The target is a bacterial MqsR family toxin from a type II toxin-antitoxin system.

Target sequence: MEKRKPHYGLDALKMLLLHESTRIVTRSGRLGAAMLGYFDDEAMVSRVIRLVPREFYKSMTTYGNSRIWQDVYRTKDGNVGIYVKLQKSLDGKGVIISFKPLDEEVV

Starting antibody Fv, numbered sequentially along each chain: VH: QVQLVQSGAEVKKPGSSVKVSCKASGGTSSIYVISWVRQAPGQGLEWMGGIVPILGITNYAQKFQGRVTITADESTSTAYMELSSLRSEDTAVYYCARVNPIGSPGRGNYWGRGTLVTVSS VL: DIQMTQSPSTLSASVGDRVTITCRASEGDLDYVAWYQQKPGKAPKLLIYKVSNLQSGVPSRFSGSRSGTEFTLTISSLQPDDFATYYCQQEGVLLWTFGGGTKVEIK

A model of the two together, with the target as the first chain:
């Protein structure tokens, strides 16, 4: 399922991601970020902190679970587009699910 | 290698307000927290509140809620703490501290030298 | 709100003594407890972060540990430079709580 409104407050997610005790970064998130030159959680979080609401693209559910929403943002670093997918975990942590190159140029 | 320079000592009358500044110099990250901590003569450390400047998000200790305002100006690398409705028990040294919230907390822990605020009639 | 109850408030010791200072948290599961040293007229100096990690430049005679909700700063062999006041601190992003302090005095 998809919707055109964020499921999570962006500033709330950012606050959770700031501290290691409330942050999760998935292995796929780290892999995609490394392709973009973001080699640690500090670099990834520093970029996510700069997301703005107008960069929101969509919210979507996972294929296997329609109760868990994930918010997708599309942003850029210079001319390189970045796809960022964020979620809250069940125990209330901020999660970077995806951090990877966009296939098309971002405006 | 970050240095925090605080504004000078102040003498204030009860009922007035004080605004203490904290300017960072040296190499800096855009992601940091500024906390304000005070210490009355002969007393312990007391956290007042803090700000995440890039987000503009503040939080205040319950004791100071409604009397304290913390702001930051990123263009000058300066944070401010304003305490209103001053009383004699607000006489203290006021410290600012700068912390890196994301990485290793130990690497980004810097303190100003403190600002003495004396409240007397 | 987390409370940090620090003891003792004052401790008399001689050079060479093993010194132990404790903080008890009102809530469990704290991983972000720090210890500070403060000398008269000076700002606090970070000694220990994340319960047991030694700050760079801090002598190895300082150590931190925990048992449940009780956190301990240990100085294995007190030196003249160690006569100071010590504070424990629980650290969140935008919520700090200090213990009441322990003044370590020469016996």
């Amino acid at each position: 399922m998809e919707k055109r409104k964020p499921h999570y407050g962006l500033d709330a997610l950012k606050m959770l991601l700031l501290h290691e005790s409330t942050r999760i970064v998935t292995r796929s998130g780290r892999l995609g970020a490394a392709m973009l030159g973001y080699f640690d959680d500090e670099a990834m979080v520093s970029r996510v902190i700069r997301l703005v609401p107008r960069e929101f693209y969509k919210s979507m559910t996972t294929y296997g679970n329609s109760r868990i929403w994930q918010d997708v943002y599309r942003t850029k670093d210079g001319n390189v587009g970045i796809y960022v997918k964020l979620q809250k975990s069940l125990d209330g942590k901020g999660v970077i699910i995806s951090f990877k190159p966009l296939d098309e140029e971002v405006v | 290698q970050v240095q925090l320079v605080q504004s000078g000592a102040e003498v204030k009358k009860p009922g007035s307000s004080v605004k203490v500044s904290c300017k960072a110099s040296g190499g800096t990250s855009s992601i940091y927290v500024i906390s304000w901590v005070r210490q009355a003569p002969g007393q312990g450390l007391e956290w007042m509140g803090g700000i995440v400047p890039i987000l503009g998000i503040t939080n205040y200790a319950q004791k100071f809620q409604g009397r304290v305002t913390i702001t930051a100006d990123e263009s000058t690398s300066t944070a401010y703490m304003e305490l209103s409705s001053l009383r004699s028990e607000d006489t203290a040294v006021y410290y600012c501290a700068r912390v890196n919230p994301i990485g290793s907390p130990g690497r980004g822990n810097y303190w100003g030298r403190g600002t003495l605020v004396t409240v007397s009639s | 709100d987390i409370q940090m109850t620090q003891s003792p408030s004052t401790l008399s010791a001689s050079v060479g003594d093993r010194v132990t200072i404790t903080c008890r948290a009102s809530e469990g599961d704290l991983d972000y407890v720090a210890w500070y040293q403060q000398k008269p007229g000076k700002a606090p100096k970070l000694l220990i972060y994340k319960v047991s990690n030694l700050q760079s430049g801090v002598p190895s005679r300082f150590s931190g540990s925990r048992s449940g909700t009780e956190f301990t700063l240990t100085i294995s062999s007190l030196q003249p430079d160690d006569f100071a006041t010590y504070y424990c601190q629980q650290e969140g992003v935008l919520l700090w709580t200090f213990g009441g302090g322990t003044k370590v005095e020469i016996k």

All structures and binding outcomes here are computed predictions, not measurements.

## Mutant 1

Given heavy-chain N100L and G103E, the mutant is expected to bind far less well than the starting design, our initial baseline. In the baseline's CDR-H3, N100 hydrogen-bonds to target E42, and G103 grazes the same residue. The mutant cannot be placed reliably on the target, so its contacts are unknown. Leucine's side chain cannot form that hydrogen bond, however, and the new glutamate probably repels target E42.

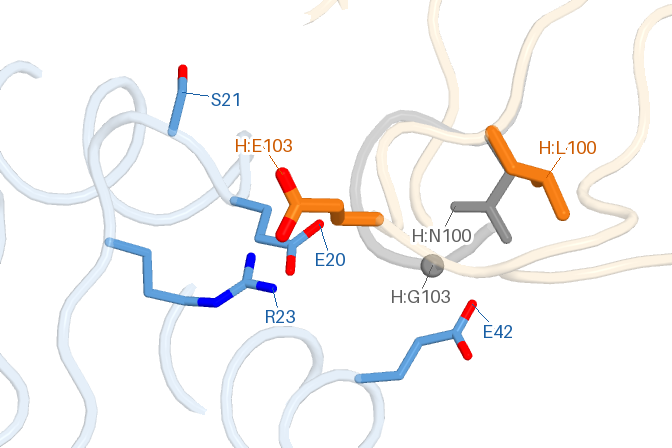
Heavy-chain G103E and N100L, overlaid on the baseline pose near target E20, S21, R23 and E42, with old side chains gray, new ones orange and target residues blue. Each close-up shows one of several predicted models, with close polar atoms joined by dashes; the description keeps to bonds found in a majority of the models.

## Mutant 2

If heavy-chain I102L and G103K and light-chain Y32F were made, binding would probably improve. Heavy-chain K103 packs against target E42 and forms a salt bridge with it, while L102 retains isoleucine's contacts with target L18, E42 and V45. Light-chain F32 gives up tyrosine's hydrogen bond to target E20 but still lies against H19, E20 and S21. The new charge pair is the likeliest benefit, although no swap is tested alone. All three enter the baseline.

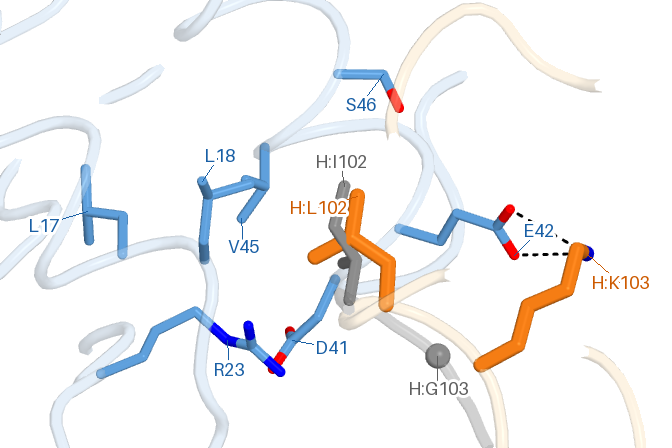
Heavy-chain I102L and G103K, with target L18, E42, V45 and their neighbours.

## Mutant 3

Once heavy-chain N100G and light-chain E91H and G92N are made, the binder is predicted to grip far more loosely than the baseline. Heavy-chain N100 by now only brushes target E42, and glycine makes no lasting contact. Both light-chain positions, in CDR-L3, skim target H19 before and after. These small differences do not explain so large a loss, and the swaps are dropped.

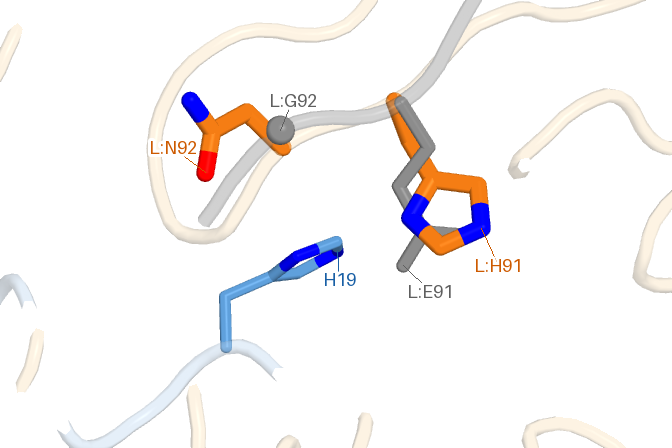
Light-chain E91H and G92N beside target H19.

## Mutant 4

The mutant with heavy-chain L55Y and light-chain V93P shows greatly reduced binding in the model. In CDR-H2, tyrosine keeps target K14 but trades M15 for I49, hydrogen-bonding to its backbone, while heavy-chain I54 loses its own contact there. Light-chain P93 keeps target H19 and reaches T22, but leaves M15 and L18. Both swaps thus withdraw from hydrophobic side chains, which the new contacts apparently cannot make up for. The baseline stands.

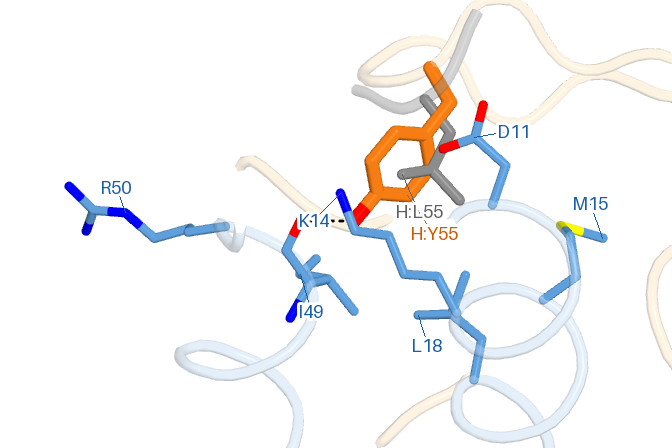
Heavy-chain L55Y, with target K14, M15, I49 and their neighbours.

## Mutant 5

In this binder, heavy-chain S104T with light-chain G92Q boosts predicted binding. Heavy-chain position 104 has no stable target contact in either form, and light-chain Q92, like glycine, only grazes target H19. The visible change is next door, where light-chain E91 gains a hydrogen bond to that histidine. The swaps may therefore act indirectly, by adjusting how the loops sit. Both join the baseline.

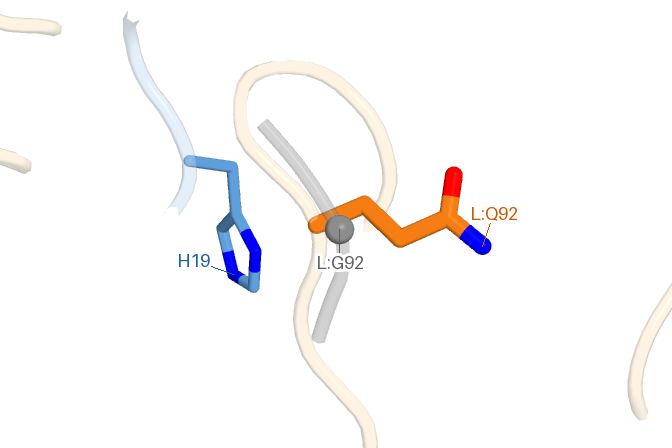
Light-chain G92Q beside target H19.

## Mutant 6

With heavy-chain N100H and G108K and light-chain V93L, computed binding roughly parallels the baseline. Heavy-chain H100 stays at the fringe of target E42, and position 108 remains without a lasting contact. Light-chain L93 covers target M15, L18 and H19 as valine does, but light-chain E91 loses its hydrogen bond to H19. The swaps may each be neutral, or gains and losses may cancel. None is carried forward.

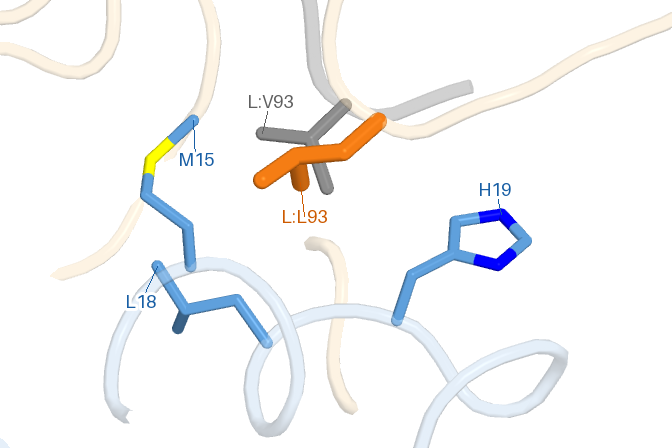
Light-chain V93L, with target M15, L18 and H19.

## Mutant 7

Given heavy-chain I31S and L102Y and light-chain V93N, binding is expected to fall far short of the baseline, which is retained. Each swap replaces an aliphatic side chain. Heavy-chain I31 rests on target S46 and I49, heavy-chain L102 on target L18, E42 and V45, and light-chain V93 on target M15, L18 and H19. No dependable complex emerges, but polar serine and asparagine plausibly suit these surfaces poorly, and tyrosine may be too bulky.

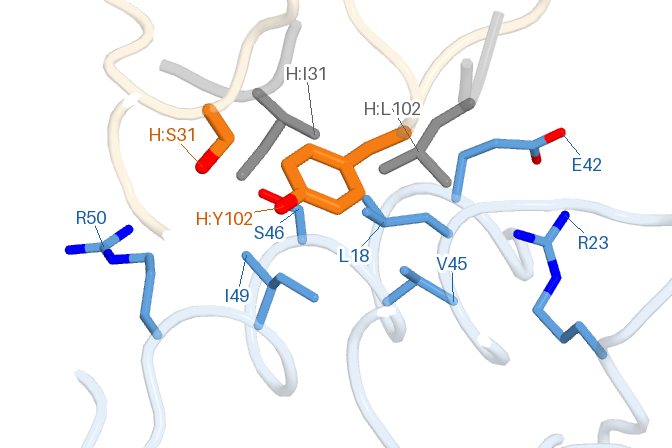
Heavy-chain L102Y and I31S, with target L18, E42, V45, S46, I49 and their neighbours.

## Mutant 8

If heavy-chain I54G and N100D and light-chain F32I were made, binding would probably be severely compromised. The mutant's placement is uncertain, so we reason from the baseline. Glycine removes the heavy-chain side chain that meets target I49, and aspartate brings negative charge near target E42. Isoleucine replaces the flat light-chain ring lying along target H19, E20 and S21. Any of these could contribute, and none is kept.

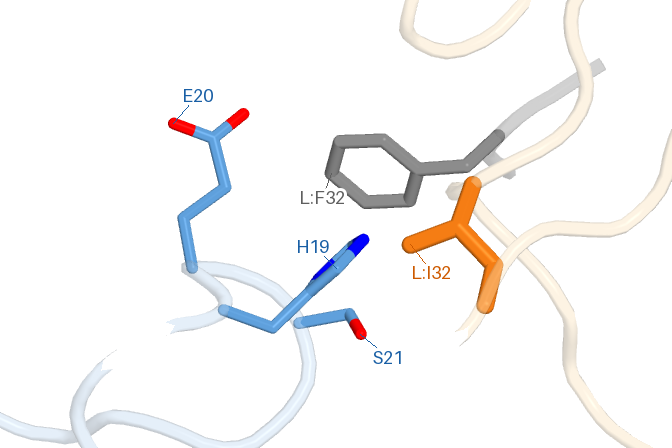
Light-chain F32I, with target H19, E20 and S21.

## Mutant 9

Once heavy-chain I54L and L55Y and light-chain V93A are made, the modelled grip is far looser than the baseline's. Heavy-chain L54 loses target I49, while Y55 moves from target K14 and M15 to I49 and R50. Light-chain A93 keeps target L18 and H19 but no longer reaches M15.

Elsewhere, heavy-chain I57 gains target K14, but heavy-chain V52 loses target M15 and light-chain E91 loses its hydrogen bond to target H19. As in mutant 4, uncovering the methionine is a plausible cause. The baseline is unchanged.

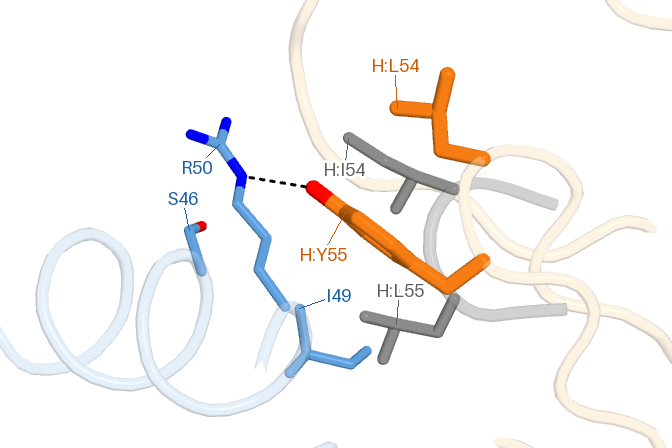
Heavy-chain L55Y and I54L near target S46, I49 and R50, with the old binder overlaid on the new pose.

## Mutant 10

The mutant with heavy-chain L102Y and light-chain E91Q and V93W shows sharply reduced predicted binding and is set aside. In the baseline, heavy-chain L102 and light-chain V93 both press on target L18, while light-chain E91 hydrogen-bonds to target H19. The mutant yields no trustworthy structure. Large aromatic rings may crowd the target leucine, and glutamine, though still able to hydrogen-bond, lacks glutamate's charge.

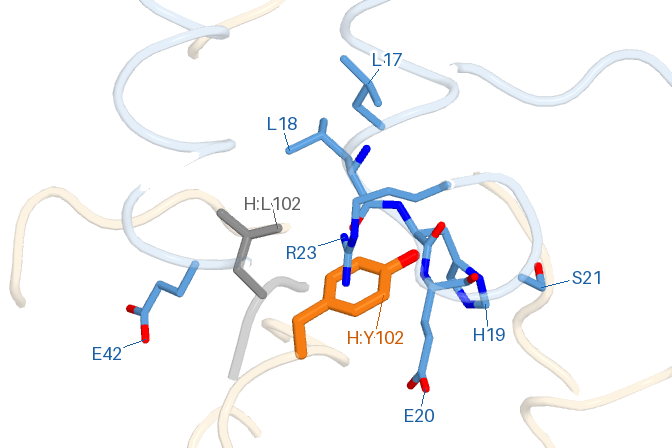
Heavy-chain L102Y, overlaid on the baseline pose near target L18, R23, E42 and their neighbours.

## Mutant 11

Together, heavy-chain I34L and T58A and light-chain V93L boost computed binding. Neither heavy-chain position steadily contacts the target, before or after. Light-chain L93 keeps target M15, L18 and H19, and light-chain E91 now packs against that histidine as well as hydrogen-bonding to it. Leucine may fill the space better than valine, but the same swap brings no net gain in mutant 6, so its companions appear to matter. All three swaps enter the baseline.

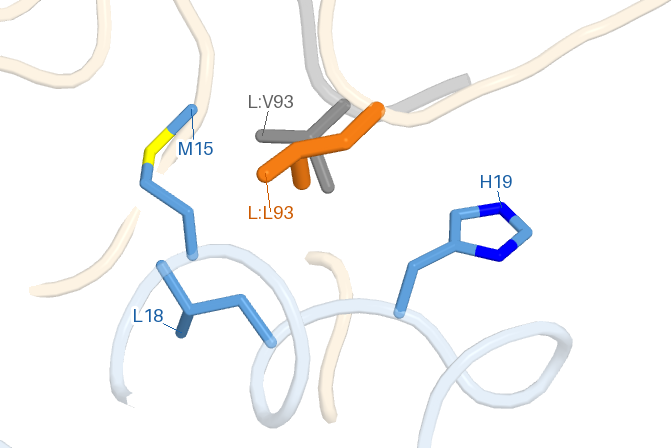
Light-chain V93L beside target M15, L18 and H19.

## Mutant 12

With heavy-chain L102G and light-chain F32V and K50R, predicted binding greatly underperforms the baseline, which stays in place. Glycine removes the side chain that meets target L18, E42 and V45, and valine removes the ring against target H19, E20 and S21. Light-chain K50 forms a salt bridge with target E20, which arginine could in principle preserve. Lost packing seems the likelier cause, but there is no reliable model of the complex to check.

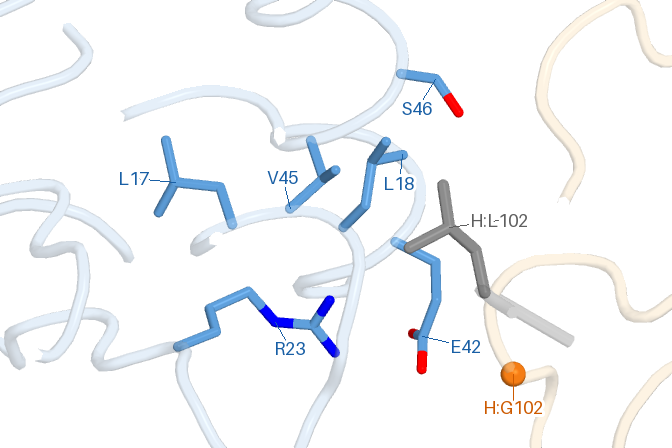
Heavy-chain L102G, with target L18, E42, V45 and their neighbours.

## Mutant 13

Given light-chain D31N and Q55A, the mutant is expected to bind about as well as the baseline. These positions lie in CDR-L1 and CDR-L2, yet neither has a persistent target contact before or after. That probably explains why removing a charge and shortening a polar side chain make so little difference. The swaps are not adopted.

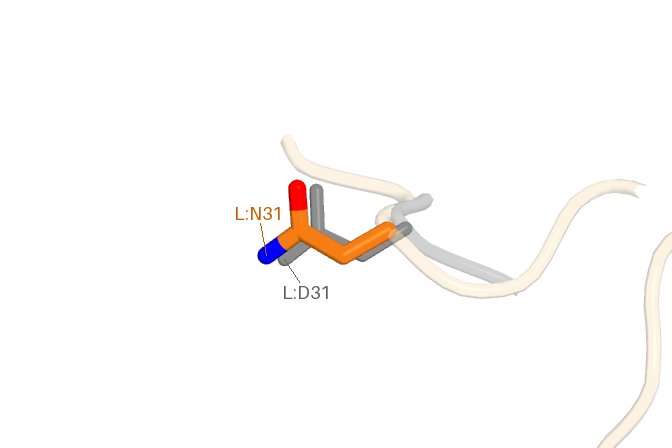
Light-chain D31N, with no target residue close enough to draw.

## Mutant 14

If heavy-chain V52L and light-chain F32Y and E91L were made, binding would probably be much weaker. Heavy-chain position 52 switches from target M15 to L18, while heavy-chain P101 loses target L18. Light-chain Y32 regains its hydrogen bond to target E20 but stops packing against it. Light-chain L91 cannot hydrogen-bond to target H19 and scarcely reaches it, and light-chain L93 loses that histidine too. The restored bond apparently cannot offset these losses, and the baseline stands.

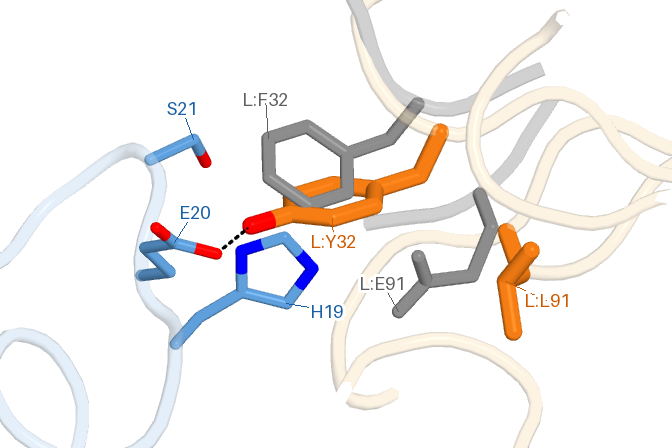
Light-chain F32Y and E91L, with target H19, E20 and S21.

## Mutant 15

Once heavy-chain I57G and L102Q are made, the binder is predicted to hold the target far more loosely than the baseline does. Glycine leaves only a glancing contact where isoleucine packs against target M15. Glutamine stays against target E42 and hydrogen-bonds to its backbone and to S46, but gives up L18 and V45. New hydrogen bonds again seem a poor exchange for hydrophobic packing. Neither swap is kept.

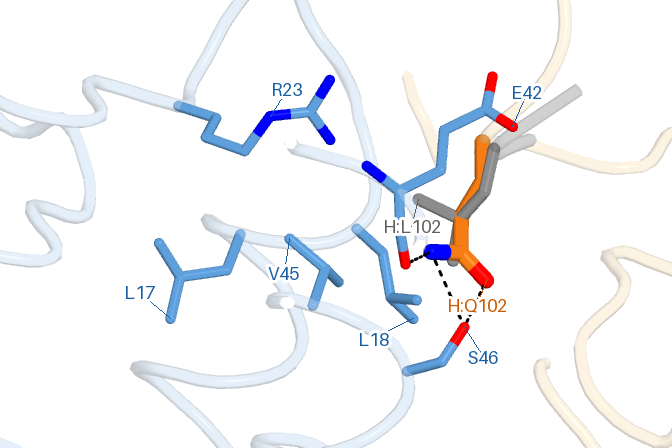
Heavy-chain L102Q, with target L18, E42, V45, S46 and their neighbours.

## Mutant 16

The mutant with heavy-chain I31G and V52S and light-chain F32I shows greatly reduced computed binding and is discarded. In the baseline, heavy-chain I31 meets target S46 and I49, heavy-chain V52 meets target M15, and light-chain F32 covers target H19, E20 and S21. The mutant's binding geometry is unresolved, but smaller side chains probably thin the packing at all these sites.

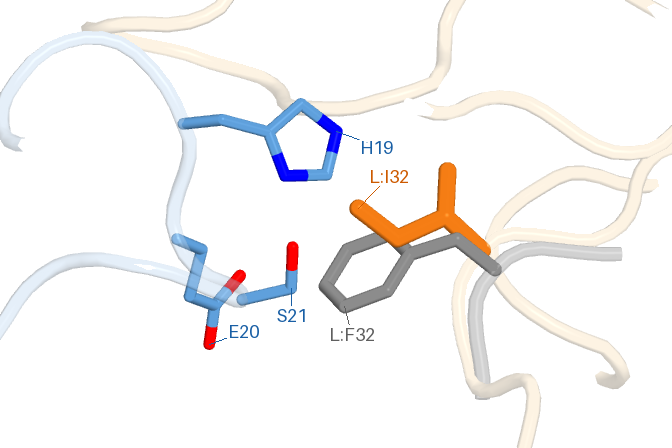
Light-chain F32I, overlaid on the baseline pose near target H19, E20 and S21.

## The resulting design

Mutant 11 is the best design overall, with a confidently modelled interface and far better predicted binding than the start. It carries heavy-chain I34L, T58A, I102L, G103K and S104T, and light-chain Y32F, G92Q and V93L.

Final sequence: VH: QVQLVQSGAEVKKPGSSVKVSCKASGGTSSIYVLSWVRQAPGQGLEWMGGIVPILGIANYAQKFQGRVTITADESTSTAYMELSSLRSEDTAVYYCARVNPLKTPGRGNYWGRGTLVTVSS VL: DIQMTQSPSTLSASVGDRVTITCRASEGDLDFVAWYQQKPGKAPKLLIYKVSNLQSGVPSRFSGSRSGTEFTLTISSLQPDDFATYYCQQEQLLLWTFGGGTKVEIK

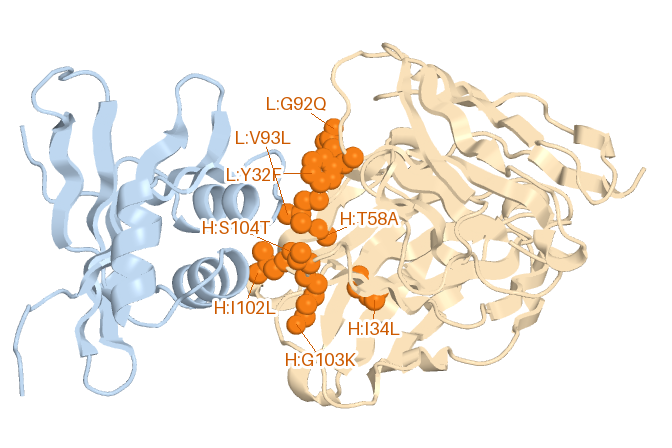
The whole final complex, with the target pale blue, the binder pale orange and side chains that differ from the start as orange spheres.

The predictions favor aliphatic side chains over the target's helical surface. Heavy-chain V52, L55 and I57 and light-chain L93 and L94 surround target M15. Heavy-chain P101 and L102 join light-chain L93 on target L18, with heavy-chain L102 also reaching target V45. Heavy-chain I31 and I54 cover target I49.

Around this core, they favor complementary partners: positive heavy-chain K103 for target E42, positive light-chain K50 for target E20, and hydrogen-bonding light-chain E91 for target H19. An aromatic ring at light-chain position 32 suits the target's H19–S21 loop and appears not to need a hydroxyl.

Because the swaps come in groups, the warnings are inferences. The predictions disfavor acidic residues near target E42; glycine, glutamine or tyrosine at heavy-chain position 102; tyrosine at heavy-chain position 55; and replacement of light-chain E91. More broadly, they disfavor shrinking the hydrophobic side chains of the interface or trading their packing for hydrogen bonds.